Engineer: The target is a bacterial DinB-like domain-containing protein.

Target sequence: MQMIAGFESQYRAALAMLRQSIERCPDELWNSGDHPRTFWRIAYHALYYTHLYLAPTHKKFIPWEKNVEHARILWDDDETGIPPTDLLYSQQDLLDYCTFIEQNLTSFLANIDFNAPTSGFSWYQIPKFEHQLVNIRHIGIHIGQLQELIYAAGIDLDWVSKR

Starting binder: QSYEEIIQQVARQLLREIEEAAANGQISSEQARRLKRKVLRRAARLLRRARGGDLENLDDELSDLVLDIDFLIERAAEENSS

Co-folded model of the target and the binder:
Amino acid sequence: MQMIAGFESQYRAALAMLRQSIERCPDELWNSGDHPRTFWRIAYHALYYTHLYLAPTHKKFIPWEKNVEHARILWDDDETGIPPTDLLYSQQDLLDYCTFIEQNLTSFLANIDFNAPTSGFSWYQIPKFEHQLVNIRHIGIHIGQLQELIYAAGIDLDWVSKR
Amino acid sequence: QSYEEIIQQVARQLLREIEEAAANGQISSEQARRLKRKVLRRAARLLRRARGGDLENLDDELSDLVLDIDFLIERAAEENSS
């Protein structure tokens, strides 16, 4: 039980830092950057995969109601090309997604068997426990990317060690 | 287990899933052929990048392959059910 509480605390801390990055992003930065790696796409990608990896398996994942299939993509694919440049989500849309994940986090974690020998995701052939560590690490990498964009704009941010 | 092995295993599983959907009548033979070509092309690209040591975002791109193919199978099946 202490292990699950630790995961929840760290997920909430990571989500708080991600939310803060979204909240403090100035309007001119929101859709800036080297497409498809714009601020809002990086933020959505982080939220989407946080949500995805909180599902028991990829087959049981129910995407957020406002999900658009190319929105998670941060790369140029020779087969499918660069994702469209359309601005899909406002700052408030992504804050709403943050709130959705935060409000359901305890329930999502309660549905995870941390002792399972597989992650439930075929591209991660590791135990479920280790996969949850990967999820937190993945959020952290993208928080770092967003924070560098905010710092480059001259805006300060706060560290959240736990929640 | 190497990224090459994981990519190959994921690709094989997706090809089986497409073949099963076609065998069960969920998608047409032409839809299945198009989806298999897509899996093979995308997997080949990922394999070349892994062999060349380009591992940036590879997990995310492999995840997108699986998620996209599952979505496209469902969409194709919906097109066939009137």

Analyst: Every structure and effect discussed here is computed by a predictive model, not measured.

Engineer: The first mutant is Q1E/R42H/D60S/L62H. The binder's Gln1 hydrogen-bonds to the target's Gln125, while its Arg42 rests on target Glu79, Asp60 on His45 and Trp75, and Leu62 on Trp123. What happens?

Analyst: The modelled interface deteriorates sharply, and the binder has no reliable placement. Losing Asp60's hydrogen bond to target His45 or putting a polar ring against Trp123 could contribute. The starting design remains the template.

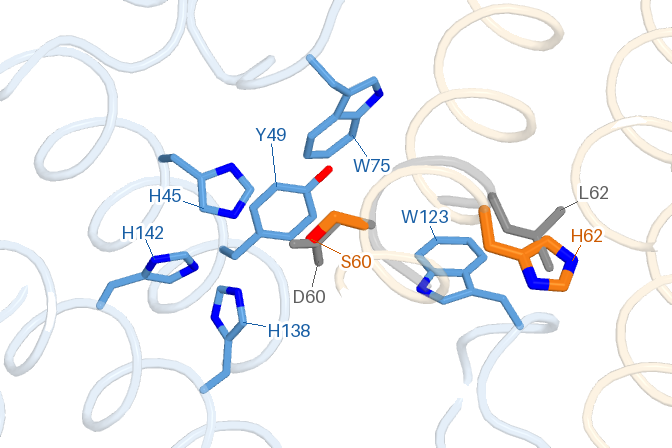
Binder swaps D60S/L62H near target His45, Trp75 and Trp123, with old side chains gray, new ones orange and target residues blue. In every panel, a dashed line is a polar contact in that particular model; the description keeps to bonds found in a majority of the models.

Engineer: What about R45F/F71W? Binder Arg45 forms a salt bridge with target Asp78, and Phe71 lies against target Glu69.

Analyst: That is computed to be unfavorable. Trp71 keeps the Glu69 contact, but Phe45 finds no steady partner, and binder Asp68 now sits near the like-charged Glu69. Poorer charge matching is a plausible cause.

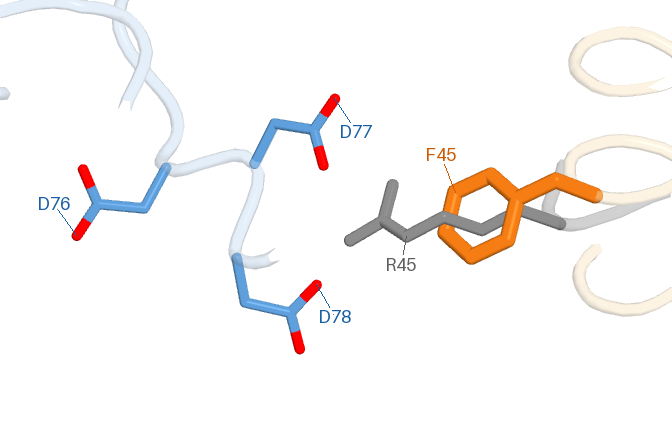
R45F beside target Asp76, Asp77 and Asp78.

Engineer: And S63Y/L67F? Binder Ser63 hydrogen-bonds to target Tyr49 and touches Trp123, while Leu67 meets target Leu52 and Arg72.

Analyst: The calculation strongly disfavors it and settles on no clear binding mode. Two aromatic rings may be too bulky for this face of the binder's third helix.

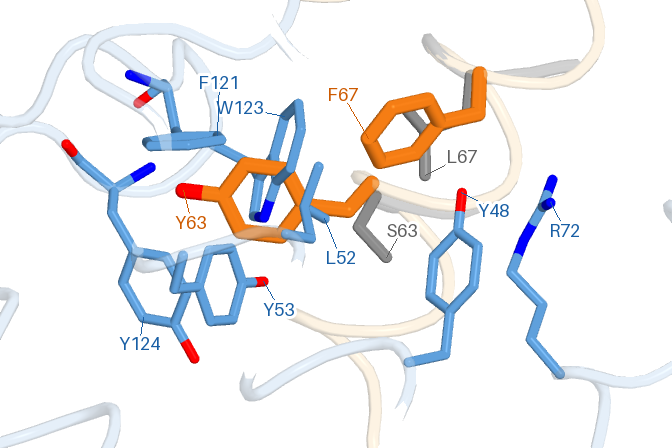
S63Y/L67F laid onto the template's pose, near target Leu52, Arg72 and Trp123.

Engineer: Next is V10Y/R42H/L67V/D70E. In order, the old residues contact the target at Ser122, at Glu79, at Leu52 and Arg72, and at His58 and Lys59.

Analyst: It is predicted to be very harmful. The placement is too uncertain to read contacts from, though a longer acid might disturb Asp70's hydrogen bond to target His58 and salt bridge with Lys59.

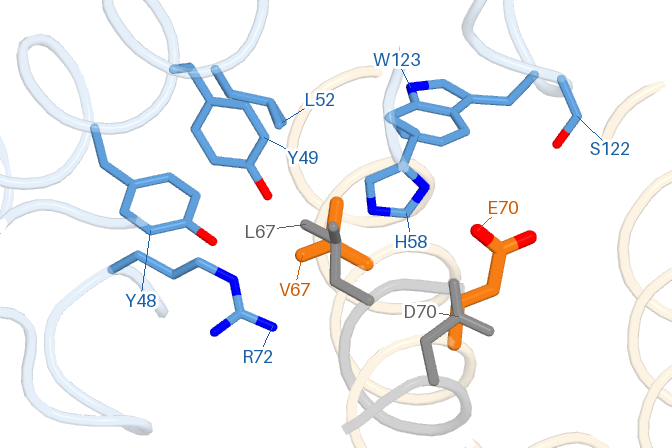
L67V/D70E with target Leu52, His58 and Arg72.

Engineer: How does R42L/D60F fare? It replaces the arginine on target Glu79 and the aspartate bonded to target His45.

Analyst: The modelled interface deteriorates greatly. Phe60 lies among target His45, Tyr49, Trp75 and His138, but cannot make the hydrogen bond. Leu42 only grazes Glu79, and binder Arg41 stops packing there. The added nonpolar contact apparently fails to repay those losses.

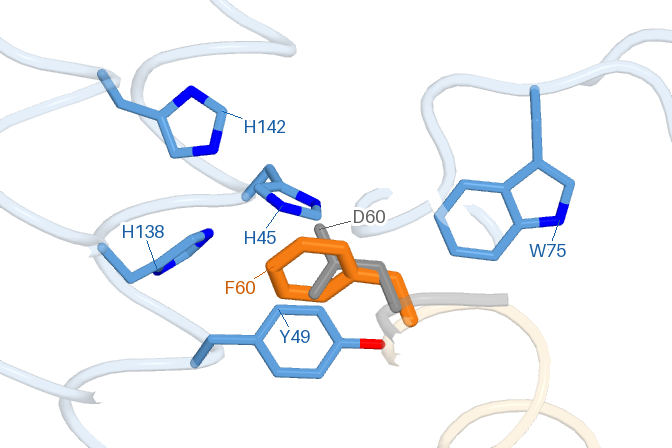
D60F among target His45, Tyr49, Trp75 and His138.

Engineer: Take R45Y/D60N/S63I/L67E. The old side chains engage target Asp78, His45, Tyr49 and Leu52, respectively.

Analyst: This is computed to be highly unfavorable, with no dependable pose. Isoleucine lacks serine's hydroxyl, and glutamate would bring charge against nonpolar Leu52, but the blame cannot be divided.

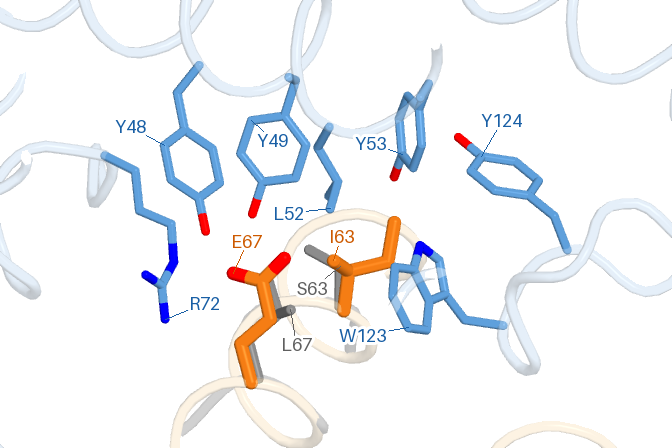
S63I/L67E laid onto the template's pose, near target Tyr49, Leu52 and Arg72.

Engineer: What of I6E/Q9F/R42N/L67M? Binder Ile6 leans on target Trp123, Gln9 hydrogen-bonds to target Gln125, and Arg42 and Leu67 touch target Glu79 and Leu52.

Analyst: The calculation heavily disfavors it, leaving the binder's position unresolved. One possible cost is an acid replacing the hydrophobic cover on Trp123.

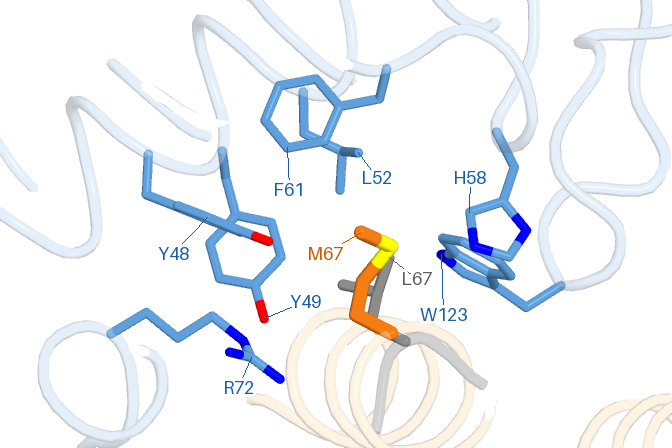
L67M near target Leu52, His58 and Arg72.

Engineer: Then Q9S/F71R, changing the binder's contacts with target Gln125 and Glu69?

Analyst: It is predicted to be harmless but no advance, so the template stays. Ser9 preserves the hydrogen bond, Arg71 forms a salt bridge with Glu69, and binder Asp68 pairs with target Arg72. Lost packing against target Asp78 and Trp75 may offset the gains.

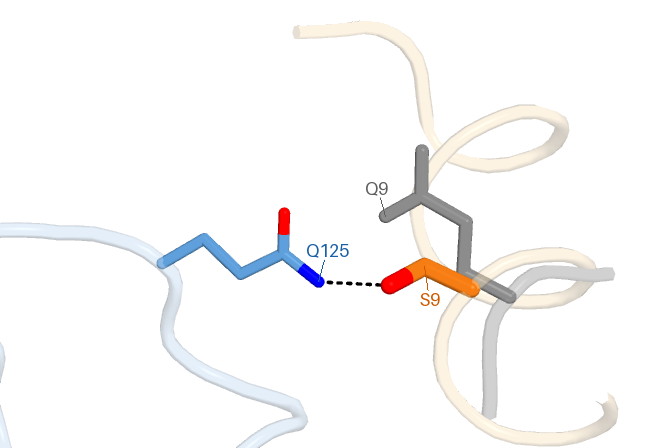
Q9S beside target Gln125.

Engineer: How about E61R/D64N? Both old residues touch target Trp75, and Asp64 also contacts target Ile73 and pairs with Arg72.

Analyst: The modelled interface improves, and this mutant becomes the template. Arg61 still lies on Trp75, and adds a hydrogen bond to target Asp76's backbone and a salt bridge with Asp78. Asn64 hydrogen-bonds to Arg72. Binder Arg49 also reaches Asp78, although binder Arg41 lets go of Glu79. Removing acids and adding a base probably suits this acidic target loop, though neither swap is tested alone.

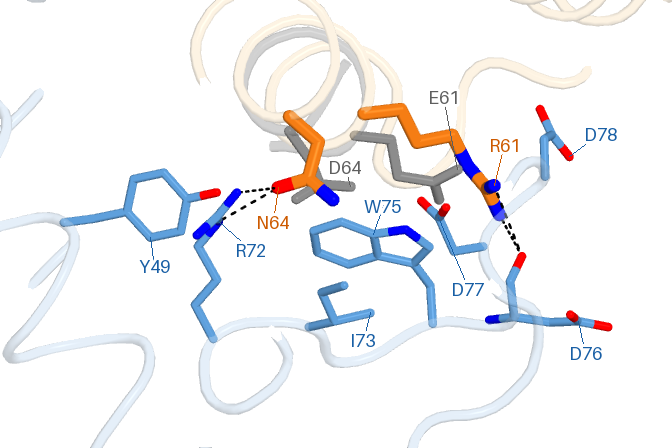
E61R/D64N with target Arg72, Trp75, Asp76 and Asp78.

Engineer: Next is Q1V/V10I/N57D/L62M. Binder Gln1 bonds to target Gln125, Val10 touches target Ser122 and Trp123, Asn57 meets target Trp75, and Leu62 also rests on Trp123.

Analyst: The calculation favors it, so all four swaps join the template. Ile10 and Met62 keep their predecessors' partners, while Val1 and Asp57 only brush the target. Binder Gln13 and Asn64 gain hydrogen bonds to target Ser122 and Asp77, respectively. A snugger hydrophobic fit around Trp123 may be part of the shared gain.

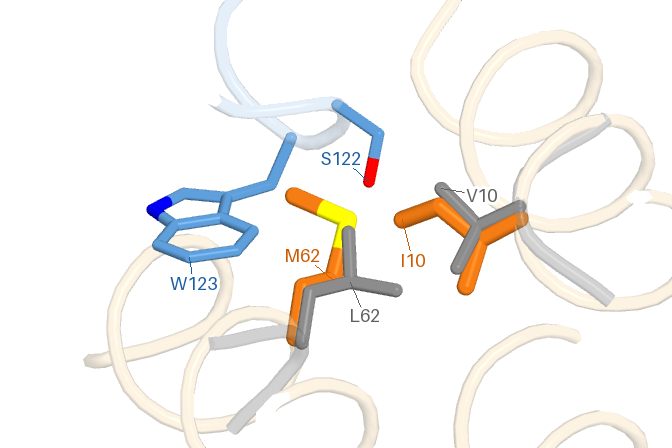
V10I/L62M beside target Ser122 and Trp123.

Engineer: And D57G/R61T? Binder Asp57 skims target Arg37 and Trp75, while Arg61 engages target Trp75, Asp76 and Asp78.

Analyst: That pair is predicted to be harmful. Thr61 hardly reaches Asp78, Gly57 only skims Trp75, and binder Arg49 loses its salt bridge. Binder Arg42 picks up target Asp77, but the loop seems better served with arginine's length and charge at position 61.

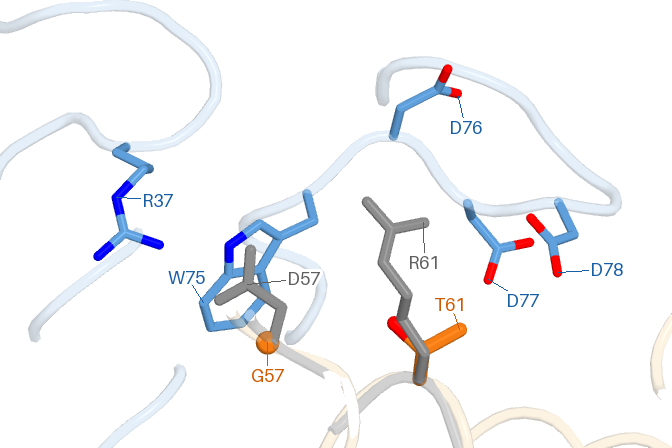
D57G/R61T near target Arg37, Trp75 and Asp78.

Engineer: What does R42E/F71R do? Binder Arg42 sits against target Glu79, and Phe71 now has only a glancing contact with target Glu69.

Analyst: The modelled interface holds about level, and the template is kept. Glu42 hydrogen-bonds to target Thr80, while Arg71 has no lasting partner. Binder Arg49 and Arg61 gain salt bridges with target Asp77, as binder Lys38 loses its bridge to Glu79. The contacts appear to rearrange without net benefit.

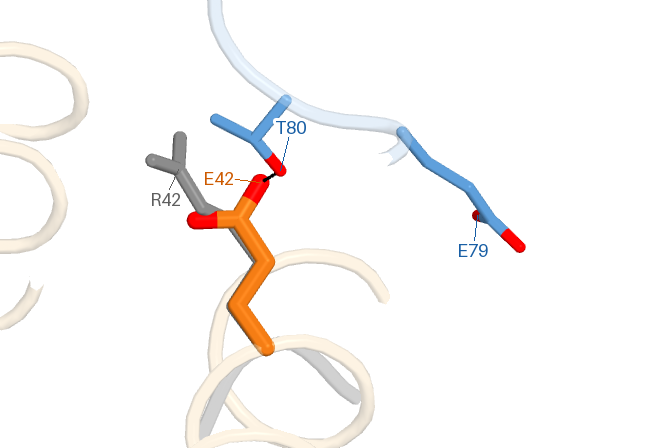
R42E beside target Glu79 and Thr80.

Engineer: Consider I10V/R49Y/D59A/S63R. Binder Ile10 touches target Ser122 and Trp123, Arg49 pairs with target Asp78, and Asp59 and Ser63 hydrogen-bond to target Tyr124 and Tyr49.

Analyst: It is computed to be very unfavorable, and no trustworthy pose emerges. Removing those polar partners while crowding position 63 could explain it.

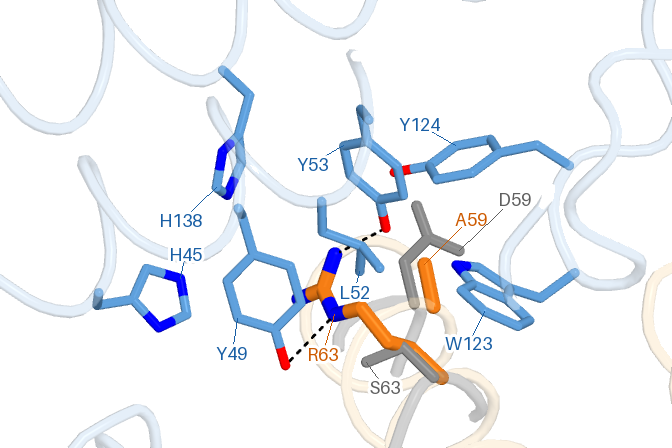
D59A/S63R near target Tyr49, Trp123 and Tyr124.

Engineer: What about R42H/R45K/R61Y/S63K? The three binder arginines contact the target loop from Trp75 to Glu79, and Ser63 bonds to target Tyr49.

Analyst: Here the modelled interface deteriorates severely. His42 stays on Glu79, but Lys45 and Tyr61 scarcely reach the loop. Lys63 lies against target Tyr49 and Trp123 without the hydrogen bond. Losing that bond along with Arg61's interactions is a likely cause.

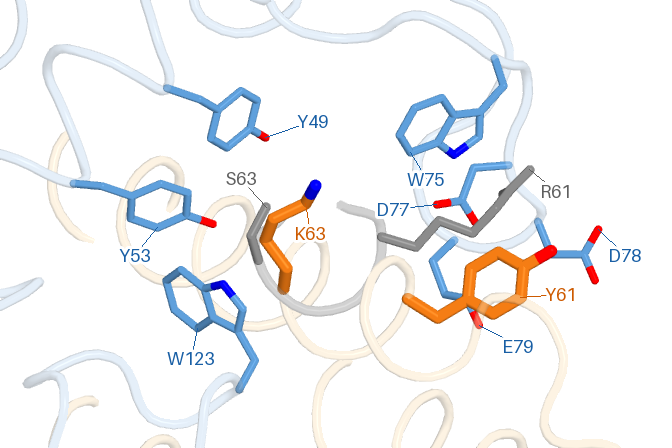
R61Y/S63K with target Tyr49, Trp75, Asp77 and Trp123.

Engineer: And D60E/R61E? Binder Asp60 bonds to target His45, Arg61 pairs with target Asp78, and both touch Trp75.

Analyst: The calculation disfavors it. Glu60 hydrogen-bonds to target His45 and His138, but Glu61 retains only a faint contact with Trp75. Binder Arg45 takes over from Arg49 in bridging to Asp78. The charge reversal beside the acidic loop probably outweighs anything Glu60 adds.

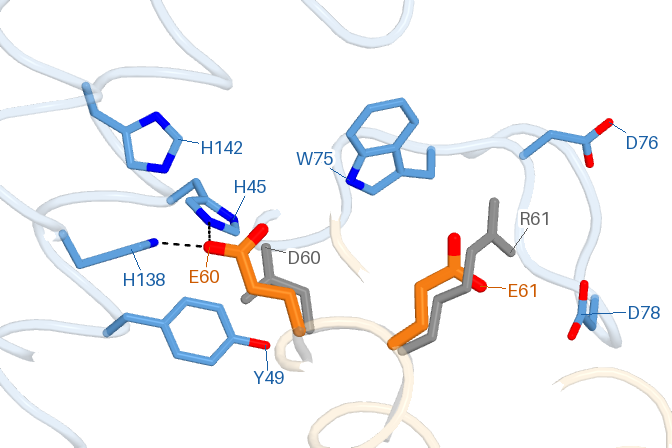
D60E/R61E near target His45, Trp75, Asp78 and His138.

Engineer: How does I10K/R42Y do? Binder Ile10 nestles against target Ser122 and Trp123, and Arg42 against target Glu79.

Analyst: The prediction is that it is very harmful. Tyr42 shifts to target Asp78 and Thr80. Lys10 makes little contact, binder Ile6 leaves Trp123, and binder Gln13 loses Ser122. A charge in that hydrophobic cluster may loosen the first helix from the target.

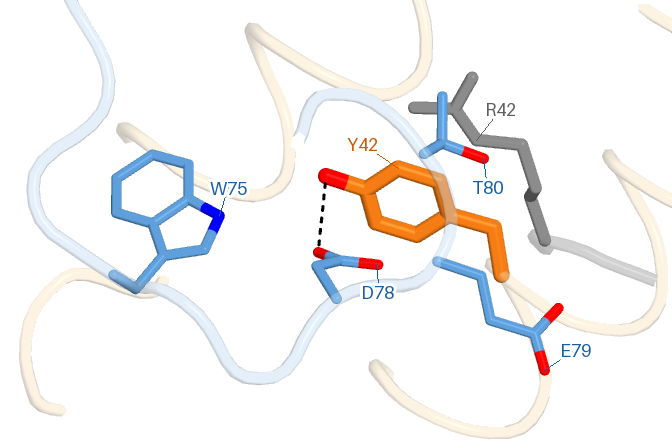
R42Y beside target Asp78, Glu79 and Thr80.

Engineer: Take I10L/R45N/R49D/S63L. Binder Ile10 contacts target Ser122 and Trp123, both arginines meet target Asp78, and Ser63 bonds to target Tyr49.

Analyst: It is strongly disfavored by the calculation, with no settled placement. Asp49 might repel the target's acidic loop, and Leu63 cannot supply serine's hydrogen bond.

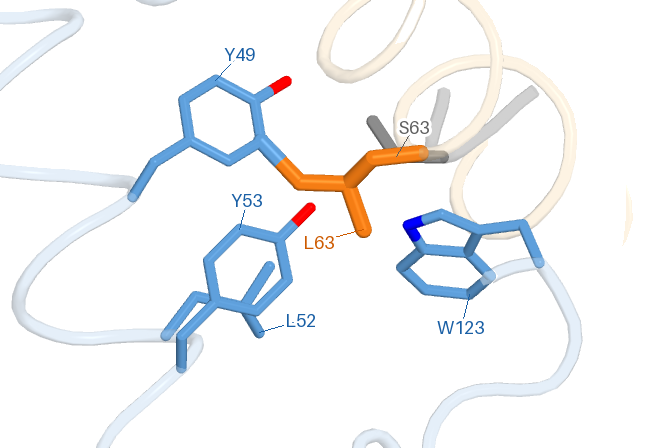
S63L among target Tyr49, Leu52, Tyr53 and Trp123.

Engineer: Which design comes out best overall?

Analyst: The template carrying Q1V/V10I/N57D/E61R/L62M/D64N, whose modelled interface is confidently placed and improves on the start.

Final binder: VSYEEIIQQIARQLLREIEEAAANGQISSEQARRLKRKVLRRAARLLRRARGGDLEDLDDRMSNLVLDIDFLIERAAEENSS

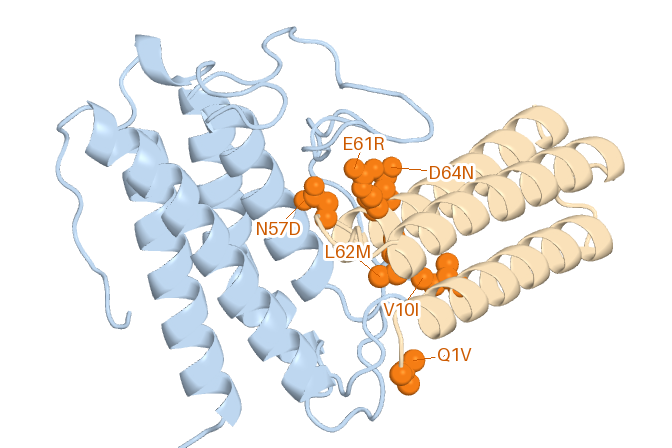
The whole final complex, with the target pale blue, the binder pale orange and side chains that differ from the start as orange spheres.

Engineer: So what does this target want from a binder?

Analyst: The predictions favor hydrophobic side chains around target Trp123, supplied by binder Ile6, Ile10, Met62 and Val66. Facing the target's acidic stretch from Asp76 to Glu79, they favor a long, positive Arg61 together with a neutral Asn64, supported by basic second-helix residues such as Arg49.

Along the binder's third helix, they favor keeping short polar groups: Asp59 for target Tyr124, Asp60 for His45, Ser63 for Tyr49, and Asp70 for His58 and Lys59. Binder Leu67 provides the nonpolar partner for target Leu52. Binder positions 9, 42 and 71 tolerate at least some change.

The predictions argue against charge at positions 6 and 10, an acid or short side chain at 61, bulk at 63, and replacing Asp60 or Leu67. Every mutant combines swaps, so these preferences for single positions remain inferences.